The binder covered a largely hydrophobic surface on an SCP2 domain-containing protein from unclassified Theionarchaea, where methionine-rich helices lay beside a short loop. All structures and binding outcomes described here came from computation, and none was measured.

Target sequence: MTAEDVYKFLQMIVQQGNKKEDALKIMEEWVGPYHGKVLQVETDGKFYYVIITKKGAKAKEGEYPSPDIIFRAPSDLLMQIFTGRADPIEAIKKWEMVVVGNGHEMVPMNQMIMAIMMGL

Starting minibinder, 64 residues: SPPLPASNVEAAFYMISFFLRKSYEIDEEGEIEEGDEKEVAKYGMTMEQFKKAAKKYRKMVKSL

Structure prediction before any mutation:
């Protein structure tokens, strides 16, 4: 599994999220008075980000100057997590996946992800 | 950077982890374990709704 597979996954998830009214409401509330929220993904020397706005989310290539949350992990591990073959909690505990960000940003991010996944 | 606190954020990661792992198990085995119905109910879903979401998620991920 490659960094390009991770990018394709990010694109798929935001596309699904943009179709879900519950996910869009969570995005709107999370963004609040800000221009947007940014999730940076750093994997195998590649950079991707997801930008969340009041109008939905987009996945882009590149490095965002001041992201709200950063994920750093090997692409193979990320794809194992996305496919349910590895546990994200164990990956974080073992420092195989590093998550950087303010704790209060993690809560709405996870609520958004769950709304997307469980609303399929 | 510090590890995530176990208290407030772990519950959200638990739900993500549970969904991802169970979607794989449903896809591979085709069945739900006895205790899973109680866990799924905690998320406000019927087992039918959960299975539908899990199957759709697996189909999408396999298409990558």
């Amino acid at each position: 599994m490659t960094a390009e597979d991770v990018y394709k996954f990010l694109q798929m998830i935001v596309q699904q999220g943009n179709k879900k009214e519950d996910a869009l409401k969570i995005m709107e509330e999370w963004v609040g008075p800000y221009h947007g929220k940014v999730l940076q993904v750093e994997t195998d020397g590649k950079f991707y980000y997801v930008i969340i706005t009041k109008k939905g989310a987009k996945a882009k290539e590149g490095e965002y100057p001041s992201p709200d949350i950063i994920f750093r992990a090997p692409s193979d591990l990320l794809m194992q997590i996305f496919t349910g073959r590895a546990d994200p909690i164990e990956a974080i505990k073992k420092w195989e996946m590093v998550v950087v960000g303010n704790g209060h940003e993690m809560v709405p991010m996870n609520q958004m992800i769950m709304a997307i996944m469980m609303g399929l | 950077s510090p590890p995530l606190p176990a208290s407030n954020v772990e519950a959200a990661f638990y739900m993500i982890s549970f969904f991802l792992r169970k979607s794989y198990e449903i896809d591979e085995e085709g069945e739900i374990e006895e205790g899973d119905e109680k866990e799924v109910a905690k998320y406000g879903m019927t087992m039918e709704q959960f299975k539908k979401a899990a199957k759709k998620y697996r189909k999408m991920v396999k298409s990558l």

The binder's first and third helices supplied most of the starting interface. Each candidate was made from, and compared with, the template, meaning the best design so far.

## Candidate 1: positions 3, 15 and 20

This variant changed binder proline 3 to leucine, methionine 15 to leucine and leucine 20 to phenylalanine; predicted affinity decreased sharply relative to the template. Leu3 still lay against target Trp95, but Leu15 only grazed target Met114, where methionine had packed. Phe20 kept target Ile81 and Met117 and added Phe82, while binder Arg58 lost its hydrogen bond to the backbone of target Thr83. The rigid ring may have been too bulky for this site.

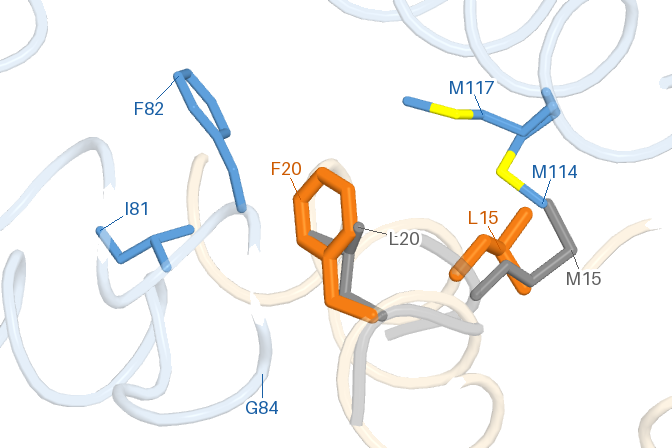
Leucine 20 to phenylalanine and methionine 15 to leucine, with old side chains gray, new ones orange, and target residues including Ile81, Phe82, Met114 and Met117 blue. Only one of the repeated predictions is pictured each time, with dashes for its possible hydrogen bonds; a bond that most other predictions lack is treated as absent in the text.

## Candidate 2: positions 20 and 61

In terms of predicted binding, leucine 20 to tryptophan with valine 61 to glutamine was a large step backward. In the template, Leu20 rested on target Ile81 and Met117, and Val61 on target Thr83. The candidate could not be placed reliably, so crowding by tryptophan remained only a possible explanation.

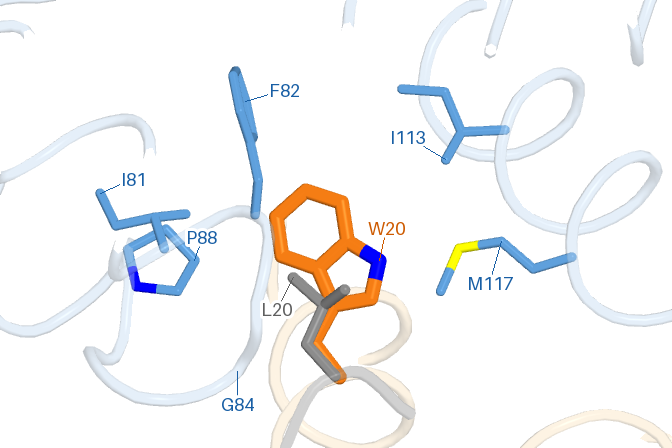
Leucine 20 to tryptophan, with target Ile81, Phe82, Pro88, Ile113 and Met117.

## Candidate 3: positions 3, 20 and 43

The mutant carrying proline 3 to asparagine, leucine 20 to methionine and tyrosine 43 to phenylalanine was expected to bind much as the template did, and was not kept. Asn3 let go of target Trp95, while Phe43 reached target Met114 as well as Met118. Met20 touched the same three target residues as phenylalanine had, suggesting that a flexible chain fitted where a ring did not.

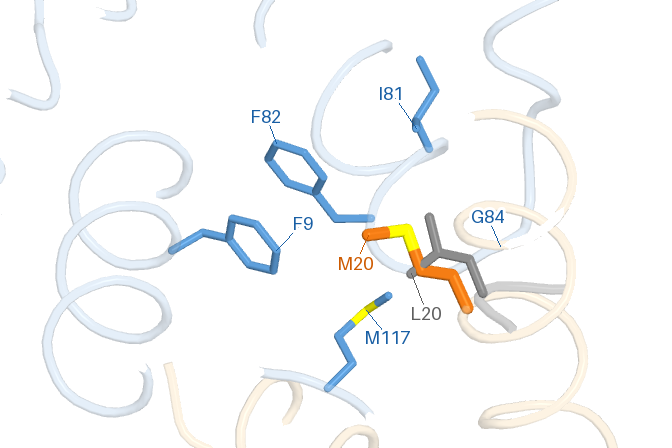
Leucine 20 to methionine, with target Ile81, Phe82 and Met117.

## Candidate 4: positions 15, 21 and 60

When methionine 15 to valine, arginine 21 to valine and methionine 60 to aspartate entered the binder, predicted affinity fell steeply. Val15 still met target Met114, and position 21 stayed peripheral. Binder Met60 had spanned target Met12, Gln16 and Leu120, but aspartate reached only Met12, and the binder shifted. A short, charged side chain probably made a poor cover for that mostly nonpolar patch.

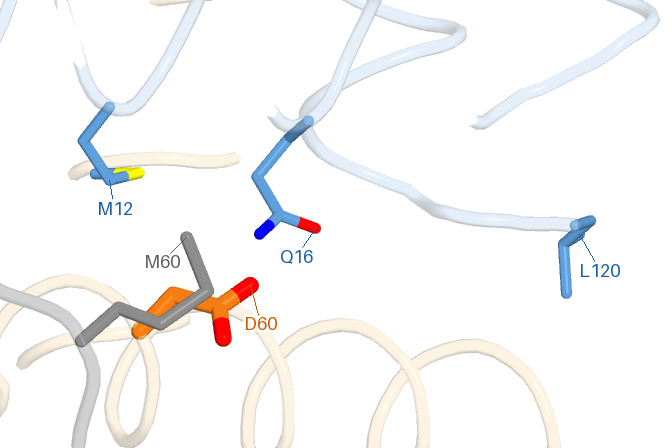
Methionine 60 to aspartate, with target Met12, Gln16 and Leu120.

## Candidate 5: positions 17, 60 and 64

Under serine 17 to isoleucine, methionine 60 to glutamine and leucine 64 to tyrosine, modelled binding was worse. Ile17 kept target Pro88 and Ile89 but lacked serine's hydrogen bond to Asp87. Tyr64 traded target Met12 for Met79. Gln60, like aspartate, retained only target Met12, again hinting that polarity was costly there, although any of the three mutations could have contributed.

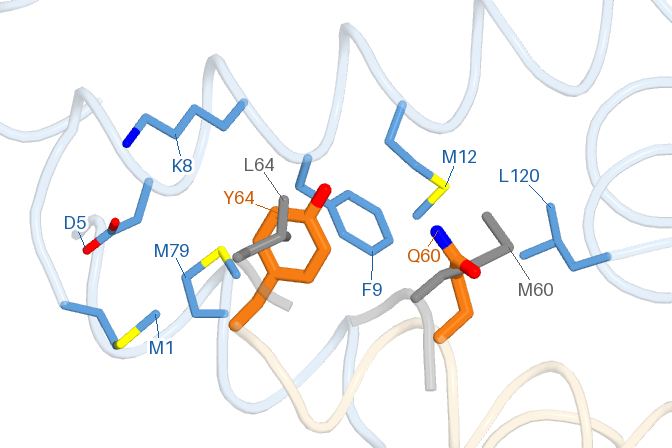
Leucine 64 to tyrosine and methionine 60 to glutamine, with target Lys8, Phe9, Met12, Met79 and Leu120.

## Candidate 6: positions 2 and 13

This variant changed proline 2 to alanine and phenylalanine 13 to valine; computed affinity decreased. Binder position 2 made little contact in either form. Phe13 had spread across target Ile89, Ile92, Met109 and Asn110, whereas valine merely brushed Ile89, Met106 and Asn110. Its short reach and modest helix propensity were both plausible causes.

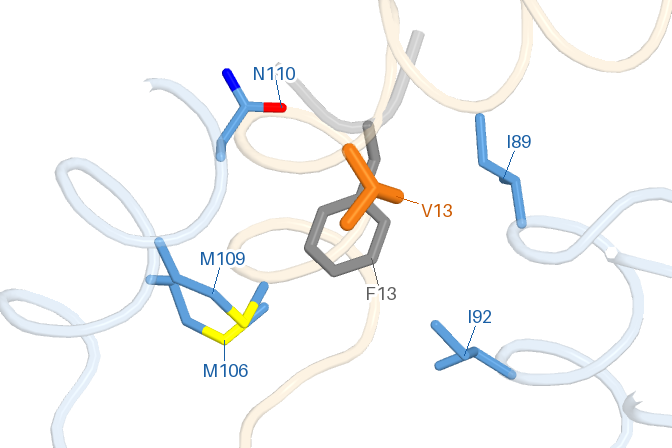
Phenylalanine 13 to valine, with target Ile89, Ile92, Met109 and Asn110.

## Candidate 7: positions 7 and 12

In terms of predicted binding, serine 7 to lysine with alanine 12 to glutamine was an improvement over the template. Neither residue at position 7 held a lasting contact. Binder Ala12 had scarcely reached target Asn110, but glutamine lay along target Val107, Asn110 and Met114 and hydrogen-bonded to the Val107 backbone. A longer side chain with a satisfied polar tip probably outweighed the contacts lost by binder Pro3, Leu4 and Phe13, though it was not tested alone. Both mutations were carried into the new template.

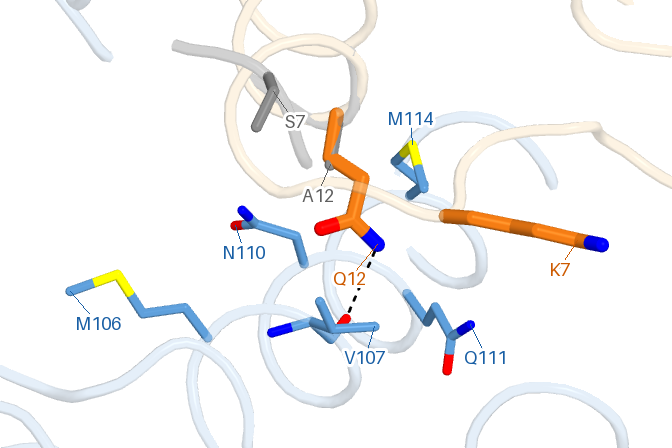
Alanine 12 to glutamine and serine 7 to lysine, with target Val107, Asn110 and Met114.

## Candidate 8: positions 15 and 53

The mutant with methionine 15 to phenylalanine and alanine 53 to isoleucine was predicted to bind about as well as the template, which stayed in place. Phe15 covered target Met118 in addition to Met114, and Ile53 met target Met118 and Leu120 just as alanine had. This patch seemed to accept extra hydrophobic bulk without rewarding it.

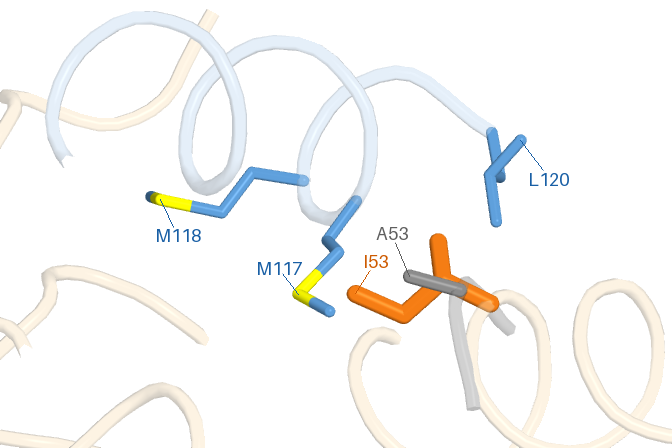
Alanine 53 to isoleucine, with target Met117, Met118 and Leu120.

## Candidate 9: positions 3, 17 and 31

When proline 3 to lysine, serine 17 to alanine and glutamate 31 to lysine were introduced, predicted affinity rose. Neither lysine settled against the target. Ala17 stayed on target Pro88 but gave up the hydrogen bond to Asp87. Elsewhere, binder Ser1 and Arg58 gained hydrogen bonds to target Asp22 and the Thr83 backbone, respectively, and binder Leu4 found target Met114. Alanine may have steadied the helix, or removing proline may have let the N-terminal loop rearrange. All three mutations joined the template.

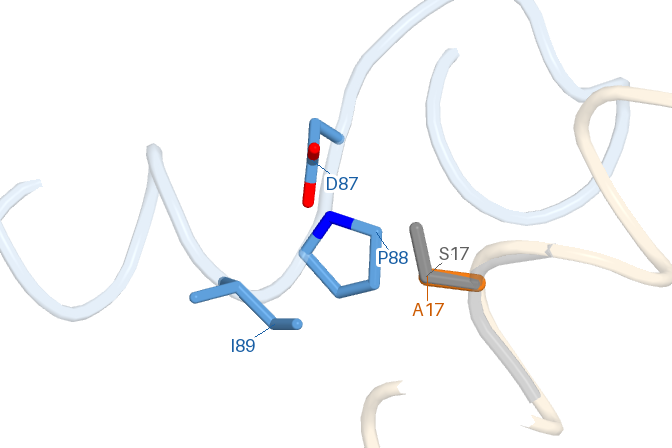
Serine 17 to alanine, with target Asp87, Pro88 and Ile89.

## Candidate 10: positions 11, 15 and 39

Under alanine 11 to glutamate, methionine 15 to phenylalanine and glutamate 39 to lysine, computed binding was essentially unaffected, and the template was retained. Binder positions 11 and 39 had no stable target contact before or after. Phe15 covered target Met114 and Met118, as methionine did in this template, apparently an even exchange of nonpolar surface.

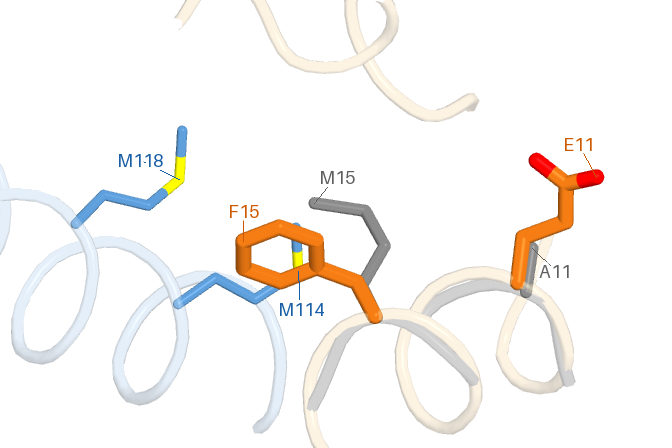
Methionine 15 to phenylalanine and alanine 11 to glutamate, with target Met114 and Met118.

## Candidate 11: positions 19 and 20

This variant changed phenylalanine 19 to tryptophan and leucine 20 to glutamate; predicted affinity dropped far below the template's. Trp19 preserved the contacts with target Met117 and Met118. Glu20 exchanged target Ile81 for Phe82 and stayed on Met117. Stripping water from a carboxylate among such nonpolar neighbours is expensive and could explain the loss, though the larger ring at 19 may have shared the blame.

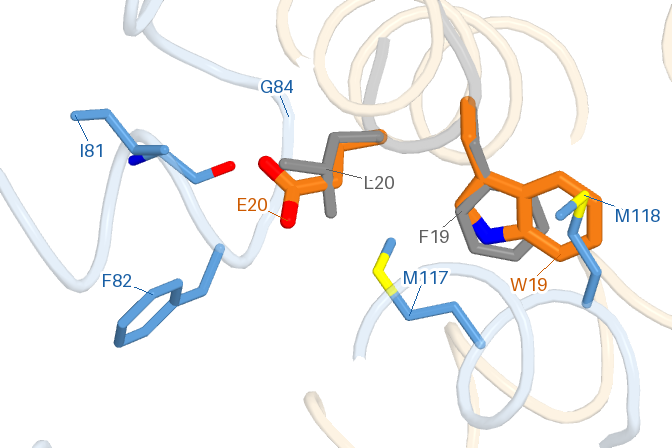
Leucine 20 to glutamate and phenylalanine 19 to tryptophan, with target Ile81, Phe82, Met117 and Met118.

## Candidate 12: positions 13 and 19

In terms of modelled binding, phenylalanine 13 to tryptophan with phenylalanine 19 to histidine was a major setback. In the template, Phe13 lay on target Ile89, and Phe19 on target Met117 and Met118. No dependable arrangement emerged for the candidate, so contacts could not show whether added bulk at 13 or added polarity at 19 was responsible.

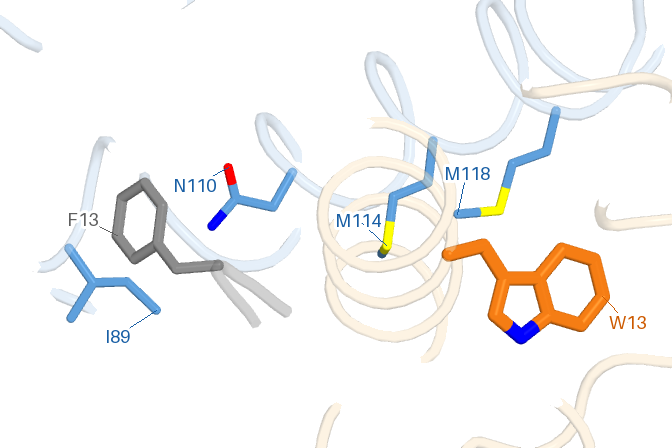
Phenylalanine 13 to tryptophan, with the variant superimposed on the template's pose beside target Ile89, Asn110, Met114 and Met118.

## Candidate 13: positions 17 and 20

The mutant combining alanine 17 to leucine and leucine 20 to phenylalanine was expected to bind far less avidly than the template. Leu17 met target Asp87 instead of Pro88, and Phe20 again added target Phe82. Meanwhile, binder Tyr24 lost target Gly84, and binder Arg58 and Val61 lost their holds on target Thr83. The larger side chains may have wedged the binder away from this stretch.

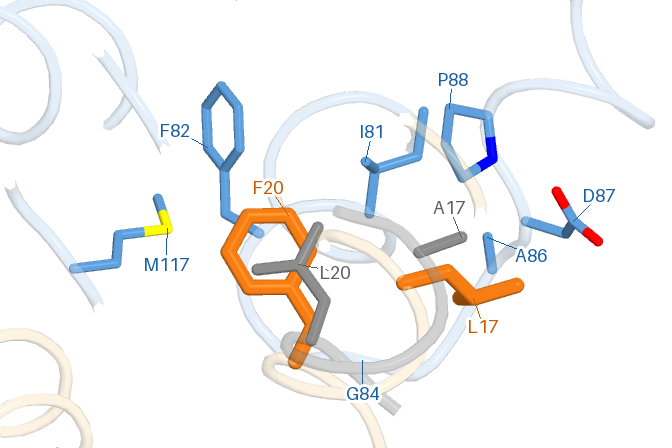
Leucine 20 to phenylalanine and alanine 17 to leucine, with target Ile81, Phe82, Asp87, Pro88 and Met117.

## Candidate 14: positions 17, 19 and 61

When alanine 17 to aspartate, phenylalanine 19 to methionine and valine 61 to tyrosine were put into the binder, predicted affinity fell greatly. The complex was too uncertain to interpret, leaving only the template's contacts as clues. Aspartate, replacing an alanine on target Pro88, might have repelled neighbouring Asp87. Tyrosine might have overfilled valine's place against target Phe9 and Thr83.

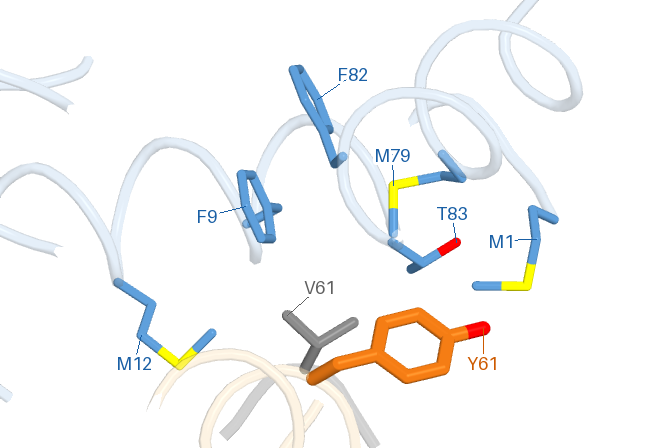
Valine 61 to tyrosine, with target Phe9, Met79, Phe82 and Thr83.

## Candidate 15: positions 14, 53 and 58

Under tyrosine 14 to glutamate, alanine 53 to isoleucine and arginine 58 to methionine, predicted binding was little changed, so none was adopted. Glu14 made fuller contact with target Ile89 than tyrosine had, and Ile53 added target Leu120 to Met118. Met58 could not make arginine's hydrogen bond to the target Thr83 backbone, so that bond appeared either dispensable or offset by the new packing.

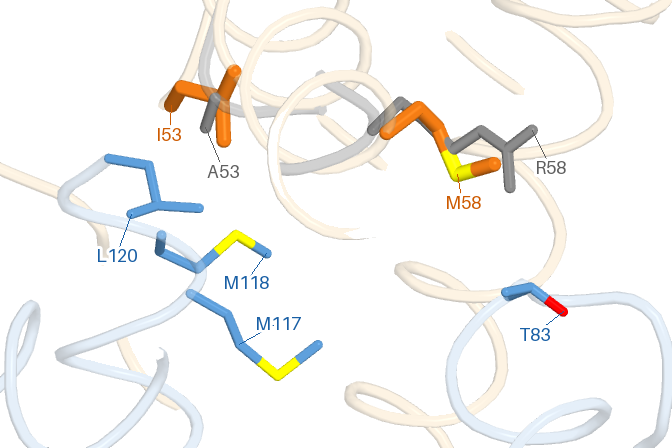
Alanine 53 to isoleucine and arginine 58 to methionine, with target Thr83, Met118 and Leu120.

## Candidate 16: positions 6 and 24

This variant changed alanine 6 to glutamine and tyrosine 24 to phenylalanine; modelled affinity decreased. Gln6 lost alanine's faint contacts with target Val107 and Gln111. Without its hydroxyl, the ring at 24 moved from target Gly84 and Arg85 to Thr83. Tyrosine may have suited that polar loop better, but binder Ser1 and Leu4 also lost contacts, leaving the cause unsettled.

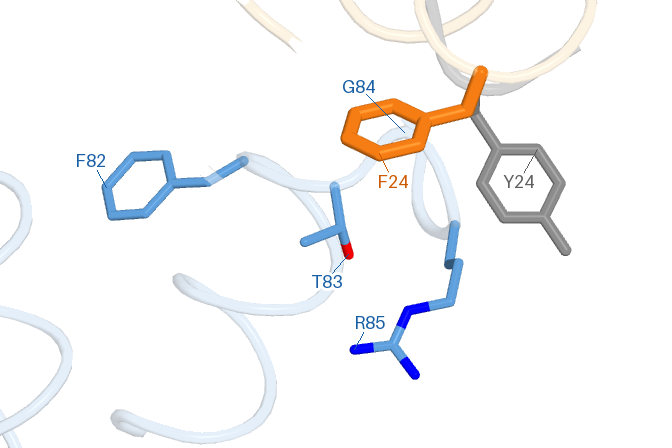
Tyrosine 24 to phenylalanine, with target Thr83, Gly84 and Arg85.

## Candidate 17: positions 16 and 21

In terms of computed binding, isoleucine 16 to valine with arginine 21 to glutamate was a step backward. One carbon smaller, Val16 kept target Ile113 and Met114 but no longer reached Asn110. Position 21 only skimmed target Gly84 either way. Thinner packing could account for the result, as could a new negative charge in the vicinity of target Asp87.

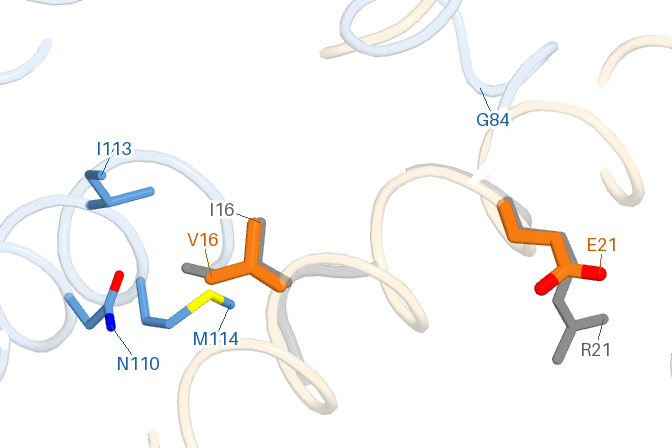
Isoleucine 16 to valine and arginine 21 to glutamate, with target Gly84, Asn110, Ile113 and Met114.

## Candidate 18: positions 13 and 60

The mutant with phenylalanine 13 to tryptophan and methionine 60 to asparagine was predicted to bind much more weakly than the template. Neither new residue held the target, so position 13 lost target Ile89 and position 60 lost target Met12, Gln16 and Leu120. The binder moved, and its Lys56 and Tyr57 also left target Leu120. Both mutations echoed earlier losses, and either might have dislodged it.

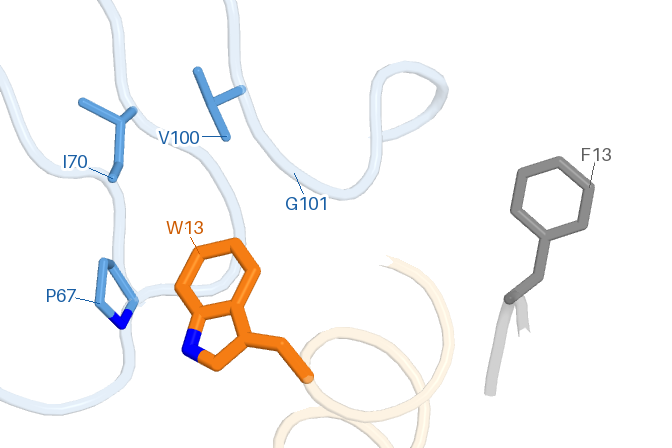
Phenylalanine 13 to tryptophan, with the old binder superimposed on the new pose beside target Pro67, Ile70, Val100 and Gly101.

## Candidate 19: positions 13, 20 and 60

When phenylalanine 13 to glutamine, leucine 20 to glutamine and methionine 60 to leucine were introduced, predicted affinity held roughly level, and the template stood. Leu60 preserved all three of methionine's contacts. Gln20 traded target Ile81 for Phe82 as glutamate had, suggesting that a neutral amide was easier to accommodate than a charge. Gln13 left target Ile89 and only brushed Met106 and Asn110, so a ring was not essential here, perhaps because binder Gln12 gained a hydrogen bond to target Asn110.

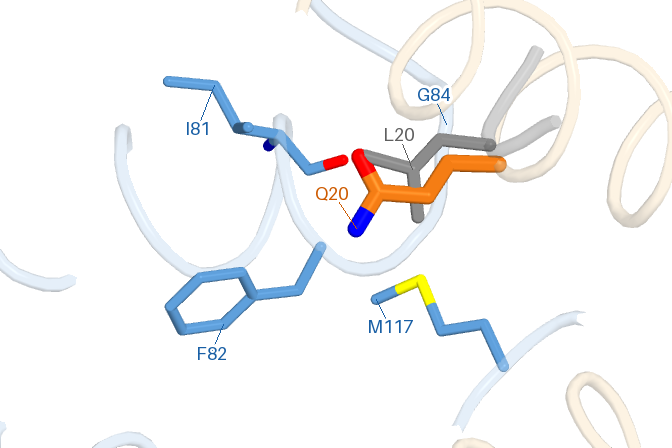
Leucine 20 to glutamine, with target Ile81, Phe82 and Met117.

## The best design and what the predictions favored

Candidate 9 was the best overall, with predicted binding far better than the starting design's. It carried proline 3 to lysine, serine 7 to lysine, alanine 12 to glutamine, serine 17 to alanine and glutamate 31 to lysine.

Final sequence: SPKLPAKNVEAQFYMIAFFLRKSYEIDEEGKIEEGDEKEVAKYGMTMEQFKKAAKKYRKMVKSL

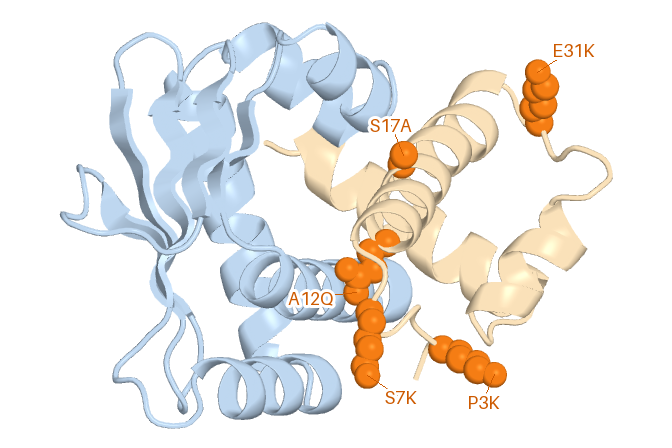
The whole final complex, with the target pale blue, the binder pale orange and side chains that differ from the start as orange spheres.

The predictions favored a hydrophobic face on the binder's first helix, with Met15, Ile16, Phe19 and Leu20 covering target Ile81, Ile113, Met114, Met117 and Met118. On the third helix, Tyr57, Met60 and Val61 covered target Phe9, Met12, Thr83 and Leu120, with Tyr57 hydrogen-bonded to the target Phe82 backbone. The improved designs added Gln12, reaching the target Val107 backbone, and then a small Ala17 against target Pro88.

Because mutations always came in groups, individual preferences remained inferences. Binder position 20 appeared to need an uncharged, nonaromatic side chain near leucine's size, and position 60 a nonpolar one such as methionine or leucine. Position 13 accepted phenylalanine or glutamine, while phenylalanine at 15 and isoleucine at 53 were tolerated without benefit. Ile16, Phe19, Tyr24 and Val61 were safest left alone. The predictions argued against rings or negative charge at 20, bulky or acidic residues at 17, polar residues at 60, and valine or tryptophan at 13.